# Minibinder variants against a Thermoanaerobacter HEPN domain-containing protein

The target was a HEPN domain-containing protein from Thermoanaerobacter.

Target sequence: MYDTVAFHCQQAVEKYLKGYLIFYGSSIKKTHDLTVLCNMCTNYNEGFKDFFDDCKFLTVFYNEIKYPPAETYEEVTKEEAQKAFEIAQKIRGFVLEQINS

Starting binder sequence: GNYEKALEKSDEILDVIQEVMSKLTPSNQKKFRYVARRAINHWPPVFGRIGEEPSEEELEKFRELYEELKEITKKLIESQ

The two are predicted to dock like this:
């Protein structure tokens, strides 16, 4: 269950960052690597530099085999899911603040 | 559940926006940006909390938004 939570956090941030880029007129790359998206966002607001390590952390939770259960030796812990949730809420708040200012 | 449905719909909306932006003149891209802002504002509330499912009403708003984006896109392309 924690891997599902972490995956949803990665996906949510992906949507927020892509939404931010669209708002400022950027083209959107079809990528799930949040560090790529975050770096593109810094071209419009340097404050996104503060999220680069957060995006790097979240990106590992994208599961390319998203329909079968992802069973690996490195299961997502409760602490990782909680951190992913906090990061997602932080980035969400920043994006919403920017596009609604 | 409804969270995954919302993710799928948001991907469809993003695909439409990317396709449309590539076909619009710079002037019409600026007009389209206003509509895209409405989409962005709507979907962040849907993804606001992990573990909470979007309501059927919120999903219906996604569907209405998707259709509105398609309609506006058609009109902008036709006007070029």
């Amino acid at each position: 269950m924690y891997d599902t939570v972490a995956f949803h956090c990665q996906q949510a941030v992906e949507k927020y960052l892509k939404g931010y880029l669209i708002f400022y007129g950027s083209s959107i790359k079809k990528t799930h690597d949040l560090t790529v998206l975050c770096n593109m966002c810094t071209n419009y607001n340097e404050g996104f530099k503060d999220f680069f390590d957060d995006c790097k952390f979240l990106t590992v939770f994208y599961n390319e085999i998203k329909y079968p259960p992802a069973e690996t030796y490195e299961e997502v812990t409760k602490e990782e899911a909680q951190k992913a949730f906090e990061i997602a809420q932080k980035i969400r708040g920043f994006v919403l603040e920017q596009i609604n200012s | 559940g409804n969270y995954e449905k919302a993710l799928e719909k948001s991907d469809e909306i993003l695909d439409v926006i990317q396709e449309v932006m590539s076909k619009l003149t710079p002037s019409n891209q600026k007009k389209f940006r206003y509509v895209a802002r409405r989409a962005i504002n709507h979907w962040p509330p849907v993804f606001g909390r992990i573990g909470e499912e979007p309501s059927e009403e919120e999903l219906e708003k996604f569907r209405e938004l998707y259709e509105e984006l398609k309609e506006i896109t058609k009109k902008l392309i036709e006007s070029q």

All structures and binding changes described here were computational predictions, not experimental observations.

## 1. R to E at position 37

In the starting design, which was the first parent, binder R37 on helix 2 lay against target F23. Predicted binding strength for the variant seemed lower than for the parent. The glutamate could not be placed reliably, so its contacts were unclear, but the shorter side chain or reversed charge may have been responsible. R37 was kept.

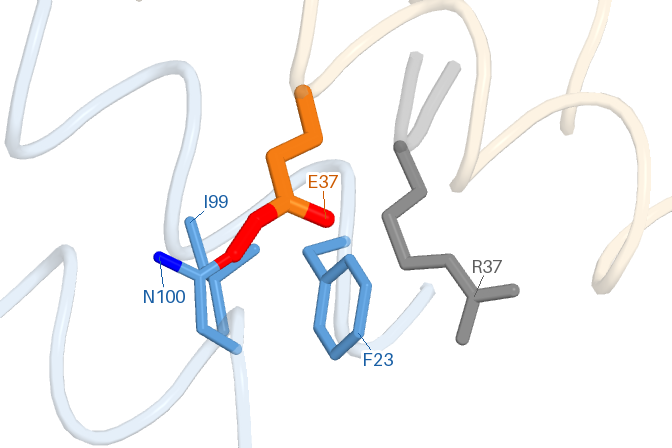
R to E at position 37, with the old side chain gray, the new one orange, and target F23, I99 and N100 blue. In every panel, a dashed line is a polar contact in that particular model; the description keeps to bonds found in a majority of the models.

## 2. S to E at position 10

Binder S10, on helix 1, touched target K15. With glutamate included, the binder was expected to track the parent closely. E10 still touched the lysine but formed no salt bridge, which may explain why the complementary charge added little. S10 stayed.

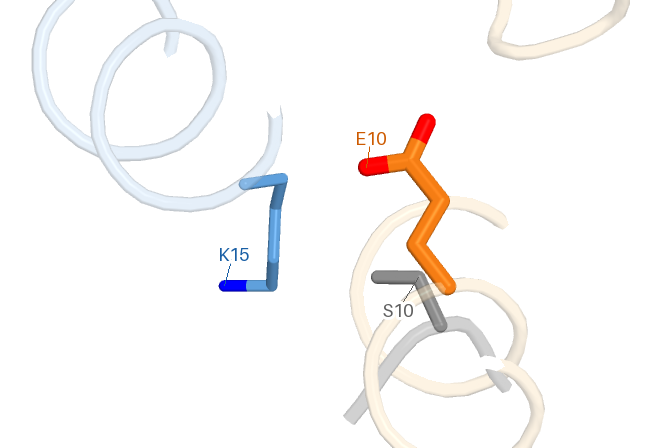
S to E at position 10, beside target K15.

## 3. P to A at position 44

Binder P44, within helix 2, rested on target Y16 and L96 and made backbone hydrogen bonds to Y16 and R92. Here alanine greatly raised predicted binding. A44 kept the L96 contact and the bond to R92, and now packed against R92 too, while binder A36 reached target I22 and F23. Proline cannot donate a helical hydrogen bond, so its removal may have let the helix settle better against the target. This variant became the parent.

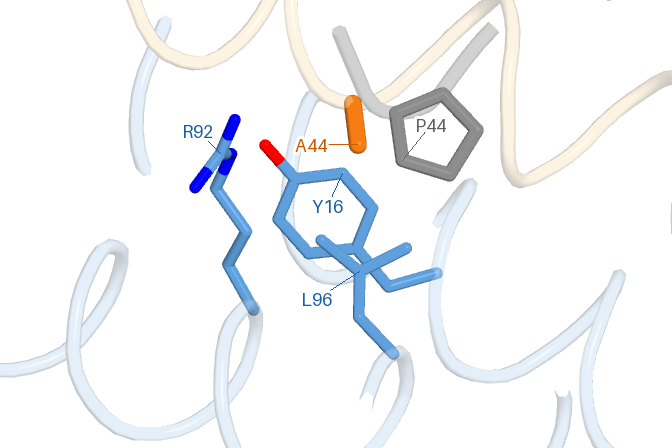
P to A at position 44, with target Y16, R92 and L96.

## 4. Y to T at position 3

Binder Y3, early in helix 1, leaned on target H8. Once threonine was introduced, the modelled binder became neither tighter nor weaker. T3 also reached H8, suggesting that this contact did not need an aromatic ring. The parent was unchanged.

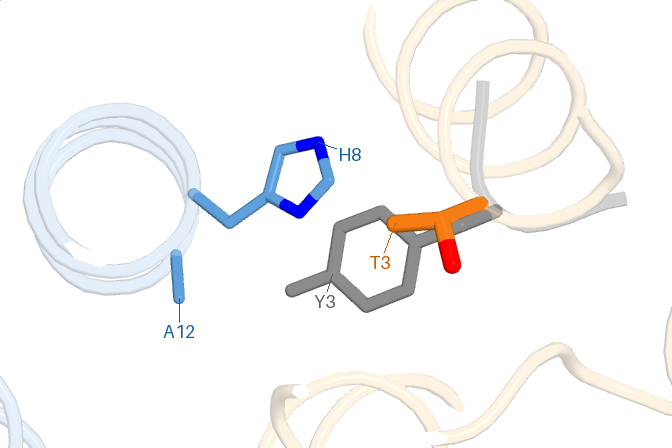
Y to T at position 3, near target H8 and A12.

## 5. F to Y at position 32

Binder F32, on helix 2, only grazed target I22. Computed binding strength for the tyrosine variant seemed level with the parent. Y32 made no consistent target contact, so its added hydroxyl probably had no partner across the interface. F32 was retained.

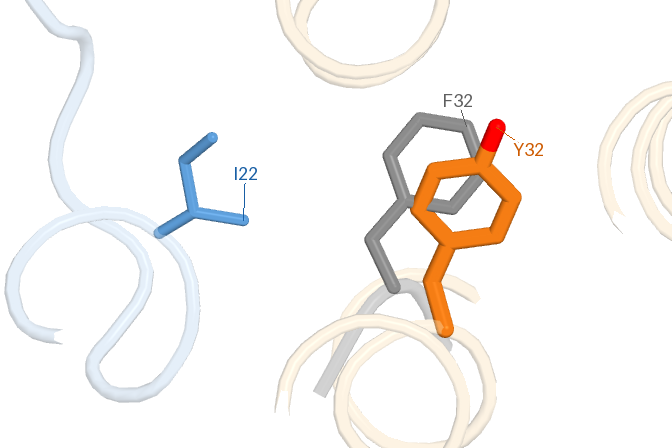
F to Y at position 32, with target I22.

## 6. F to L at position 47

Binder F47, on helix 2, sat against target A12 and K15. As long as leucine was included, the binder was predicted to outbind the parent. L47 kept both contacts. On helix 1, binder L7 and D11 gained packing against target K15 as S10 lost it, and binder L14 met target I22. The smaller side chain may have allowed both helices to seat more closely. The mutation was carried forward.

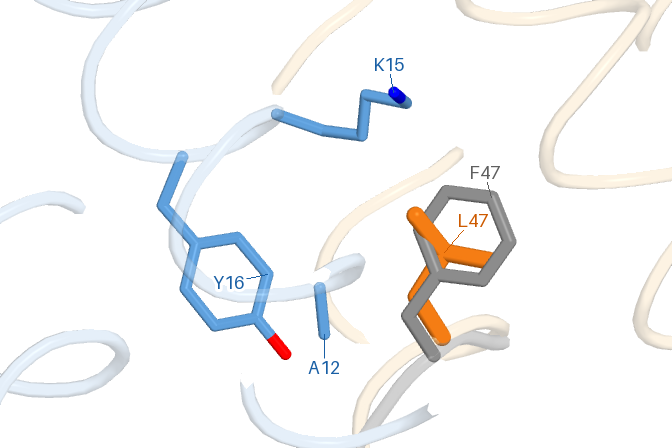
F to L at position 47, with target A12, K15 and Y16.

## 7. D to N at position 15

Binder D15, on helix 1, had formed a salt bridge with target K30 in the starting design but had no stable partner in the current parent. Here asparagine kept predicted binding steady. N15 likewise found no lasting contact, so the charge appeared dispensable. The mutation was not adopted.

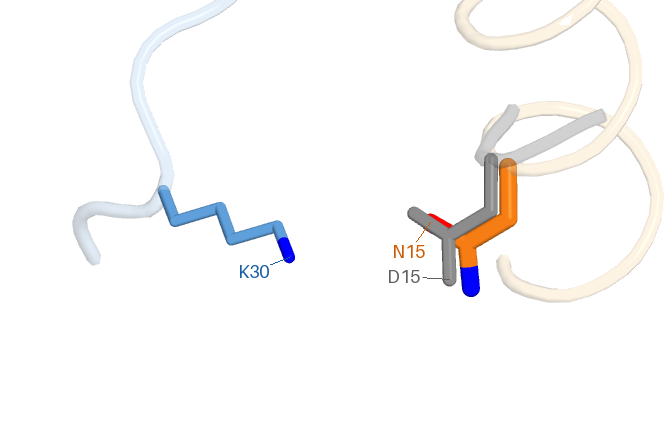
D to N at position 15, with target K30.

## 8. R to W at position 37

In this parent, binder R37 lay against target F23 and I99. Once tryptophan was introduced, the design became a weaker binder in the prediction. W37 kept both contacts and hydrogen-bonded to target N100 and the I99 backbone. However, binder L7 lost target K15, and binder L14 lost target I22. The rigid ring may have fitted locally at a cost to helix 1 packing. R37 remained.

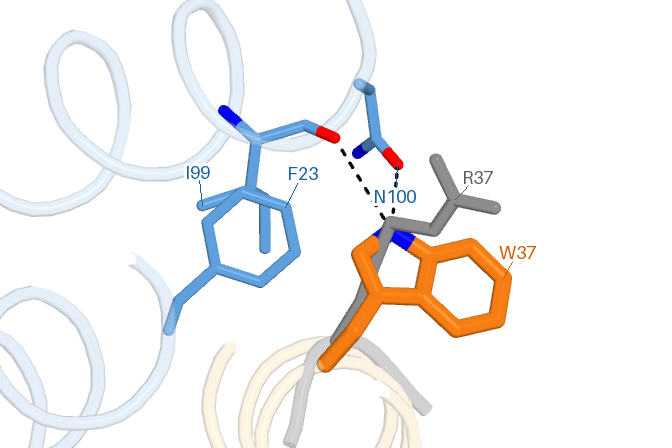
R to W at position 37, with target F23, I99 and N100.

## 9. R to I at position 37

This mutation again replaced the binder arginine that touched target F23 and I99. Predicted binding strength for the variant seemed lower than for the parent. I37 reached only F23, and helix 1 lost packing at target K15 and I22 despite gaining other contacts. Acidic, aromatic and branched replacements had all fallen short, suggesting that arginine's reach, flexibility or positive charge suited the site. The parent stood.

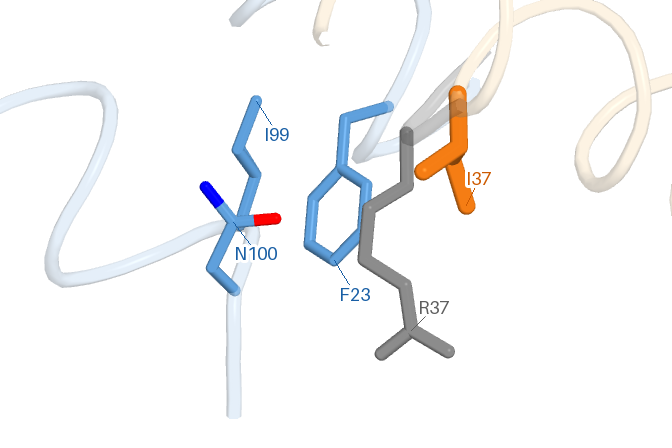
R to I at position 37, with target F23, I99 and N100.

## 10. P to W at position 45

Binder P45, on helix 2, made only glancing contact with target R92. With tryptophan included, the binder was expected to outbind the parent. W45 was just as peripheral, but binder I40 gained target F23, and binder W43 gained target G19 and a hydrogen bond to the K15 backbone. The benefit was probably indirect, arising from removal of another helical proline. This variant became the parent.

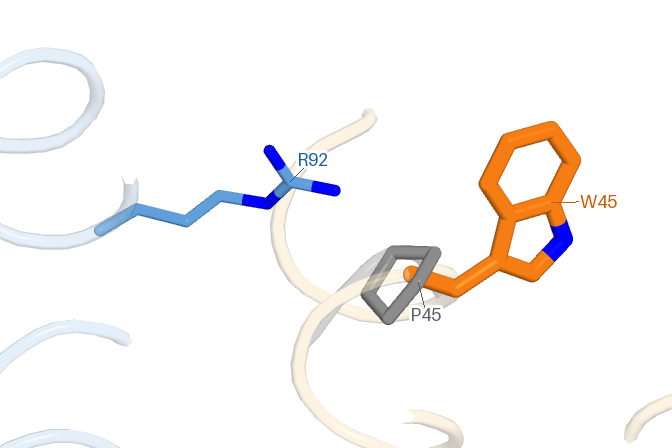
P to W at position 45, near target R92.

## 11. D to Q at position 11

Binder D11, on helix 1, packed against target K15 and formed a salt bridge with it. Here glutamine left computed binding steady. The new side chain kept the packing and hydrogen-bonded to K15, so a neutral polar partner apparently served as well as a charged one. D11 was kept.

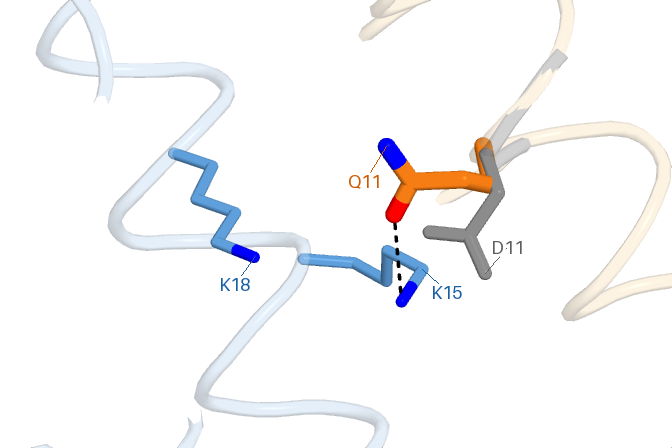
D to Q at position 11, with target K15 and K18.

## 12. I to F at position 17

Binder I17, on helix 1, made a hydrophobic contact with target I22. Once phenylalanine was introduced, predicted binding became neither tighter nor weaker. F17 met the same residue, while some packing by binder D11, I40 and W43 disappeared. The site seemed to tolerate extra bulk without rewarding it, and I17 stayed.

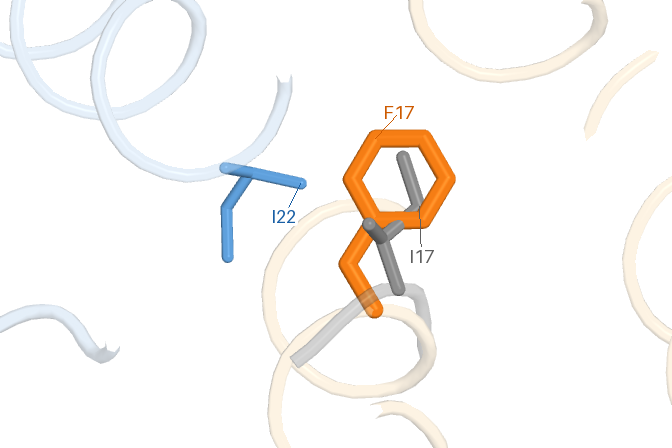
I to F at position 17, beside target I22.

## 13. L to W at position 47

In the current parent, binder L47 rested against target K15. Modelled binding strength for the tryptophan variant seemed far lower than for the parent. W47 contacted target A12 and Y16 instead, and binder L7 and D11 also lost their packing against K15, although other contacts formed. Since leucine had also surpassed phenylalanine, large aromatic rings probably crowded this site. L47 was retained.

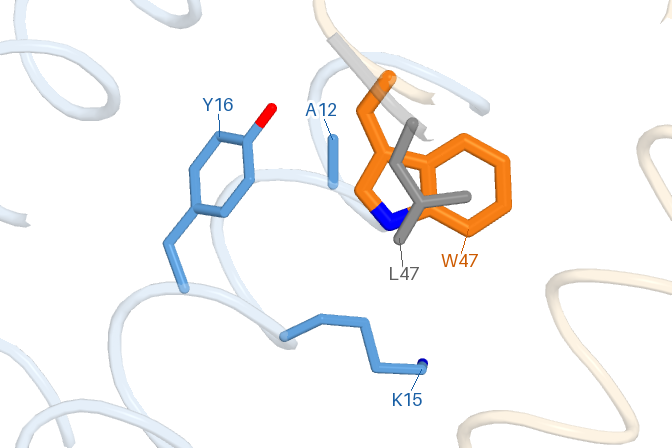
L to W at position 47, with target A12, K15 and Y16.

## 14. E to Q at position 4

Binder E4, on helix 1, hydrogen-bonded to target H8. With glutamine in place, the binder was predicted to track the parent closely. Q4 lost that bond and merely brushed target F7, suggesting that the bond had contributed little. The parent did not change.

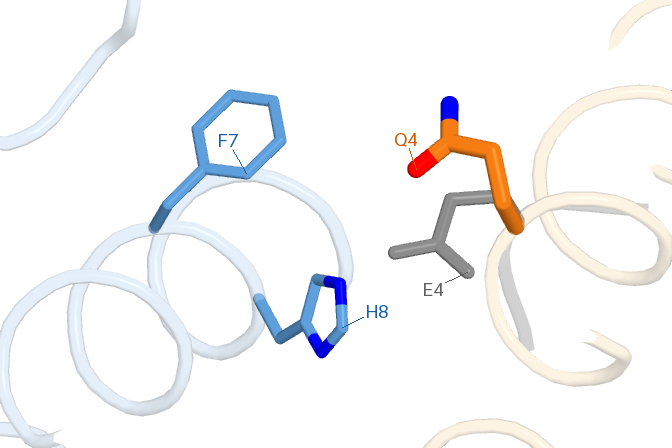
E to Q at position 4, near target F7 and H8.

## 15. W to M at position 43

Binder W43, on helix 2, lay against target K15 and G19 and hydrogen-bonded to the K15 backbone. Here methionine raised predicted binding. M43 lacked the hydrogen bond but packed against K15 and Y16. Binder L14 also reached target K15, while binder R37 lost its packing against target I99. A slimmer, flexible hydrophobic chain may have followed this surface better than the indole ring. The mutation was carried forward.

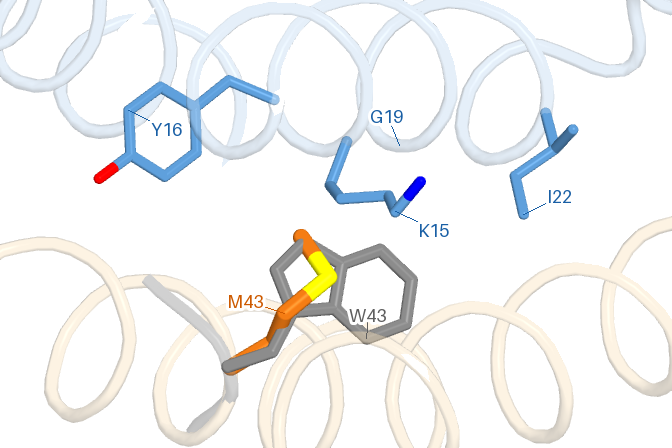
W to M at position 43, with target K15, Y16, G19 and I22.

## 16. W to D at position 45

Binder W45 only skimmed target R92. Once aspartate was introduced, the modelled binder became neither tighter nor weaker. D45 also hardly reached R92 and formed no salt bridge. That such different residues performed alike suggested the earlier gain had come from losing proline. W45 remained.

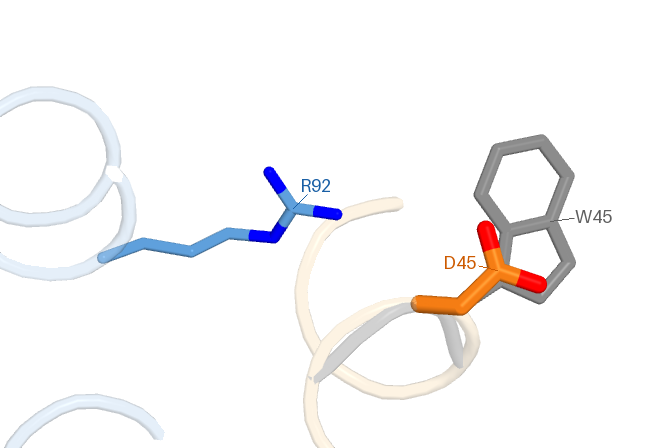
W to D at position 45, near target R92.

## 17. I to M at position 40

Binder I40, on helix 2, nestled against target G19, F23 and I99. Predicted binding strength for the methionine variant seemed level with the parent. M40 covered the same patch, though binder Q18 lost a hydrogen bond to the target I28 backbone and binder A44 lost target Y16. Either hydrophobic side chain appeared adequate, and I40 was kept.

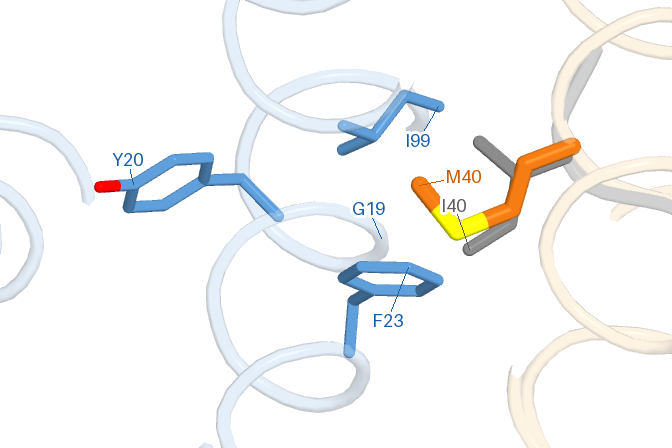
I to M at position 40, with target G19, Y20, F23 and I99.

## Final design and target preferences

The best design came from variant 15 and was predicted to bind far more strongly than the start. It carried W to M at position 43, P to A at position 44, P to W at position 45 and F to L at position 47.

Final binder sequence: GNYEKALEKSDEILDVIQEVMSKLTPSNQKKFRYVARRAINHMAWVLGRIGEEPSEEELEKFRELYEELKEITKKLIESQ

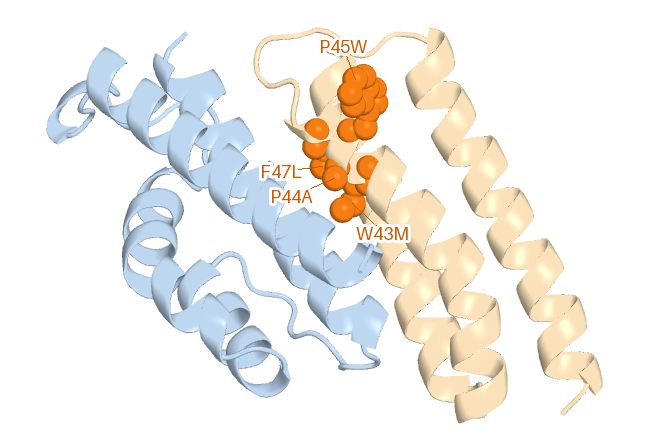
The final complex, with the target pale blue, the binder pale orange and side chains that differ from the start as orange spheres.

The predictions favored a proline-free helix 2 presenting small or medium hydrophobic side chains. In the confidently modelled final interface, binder M43, A44 and L47 together covered target A12, K15, Y16 and L96, while the backbones of binder A44 and G48 hydrogen-bonded to target R92, Y16 and Q89. Binder position 40 accepted isoleucine or methionine against target G19, F23 and I99. Position 37 favored arginine, which touched target F23 and N100 and bonded to the I99 backbone.

On helix 1, binder L7, D11 and L14 gathered around target K15, and binder L14, I17 and Q18 around target I22. Position 11 accepted an acidic or neutral polar partner for the lysine, and position 17 an aliphatic or aromatic residue. The mutations tried at binder positions 3, 4, 10, 15 and 32 made little predicted difference. The predictions disfavored proline at 44 or 45, tryptophan at 43, aromatic bulk at 47, and glutamate, tryptophan or isoleucine at 37.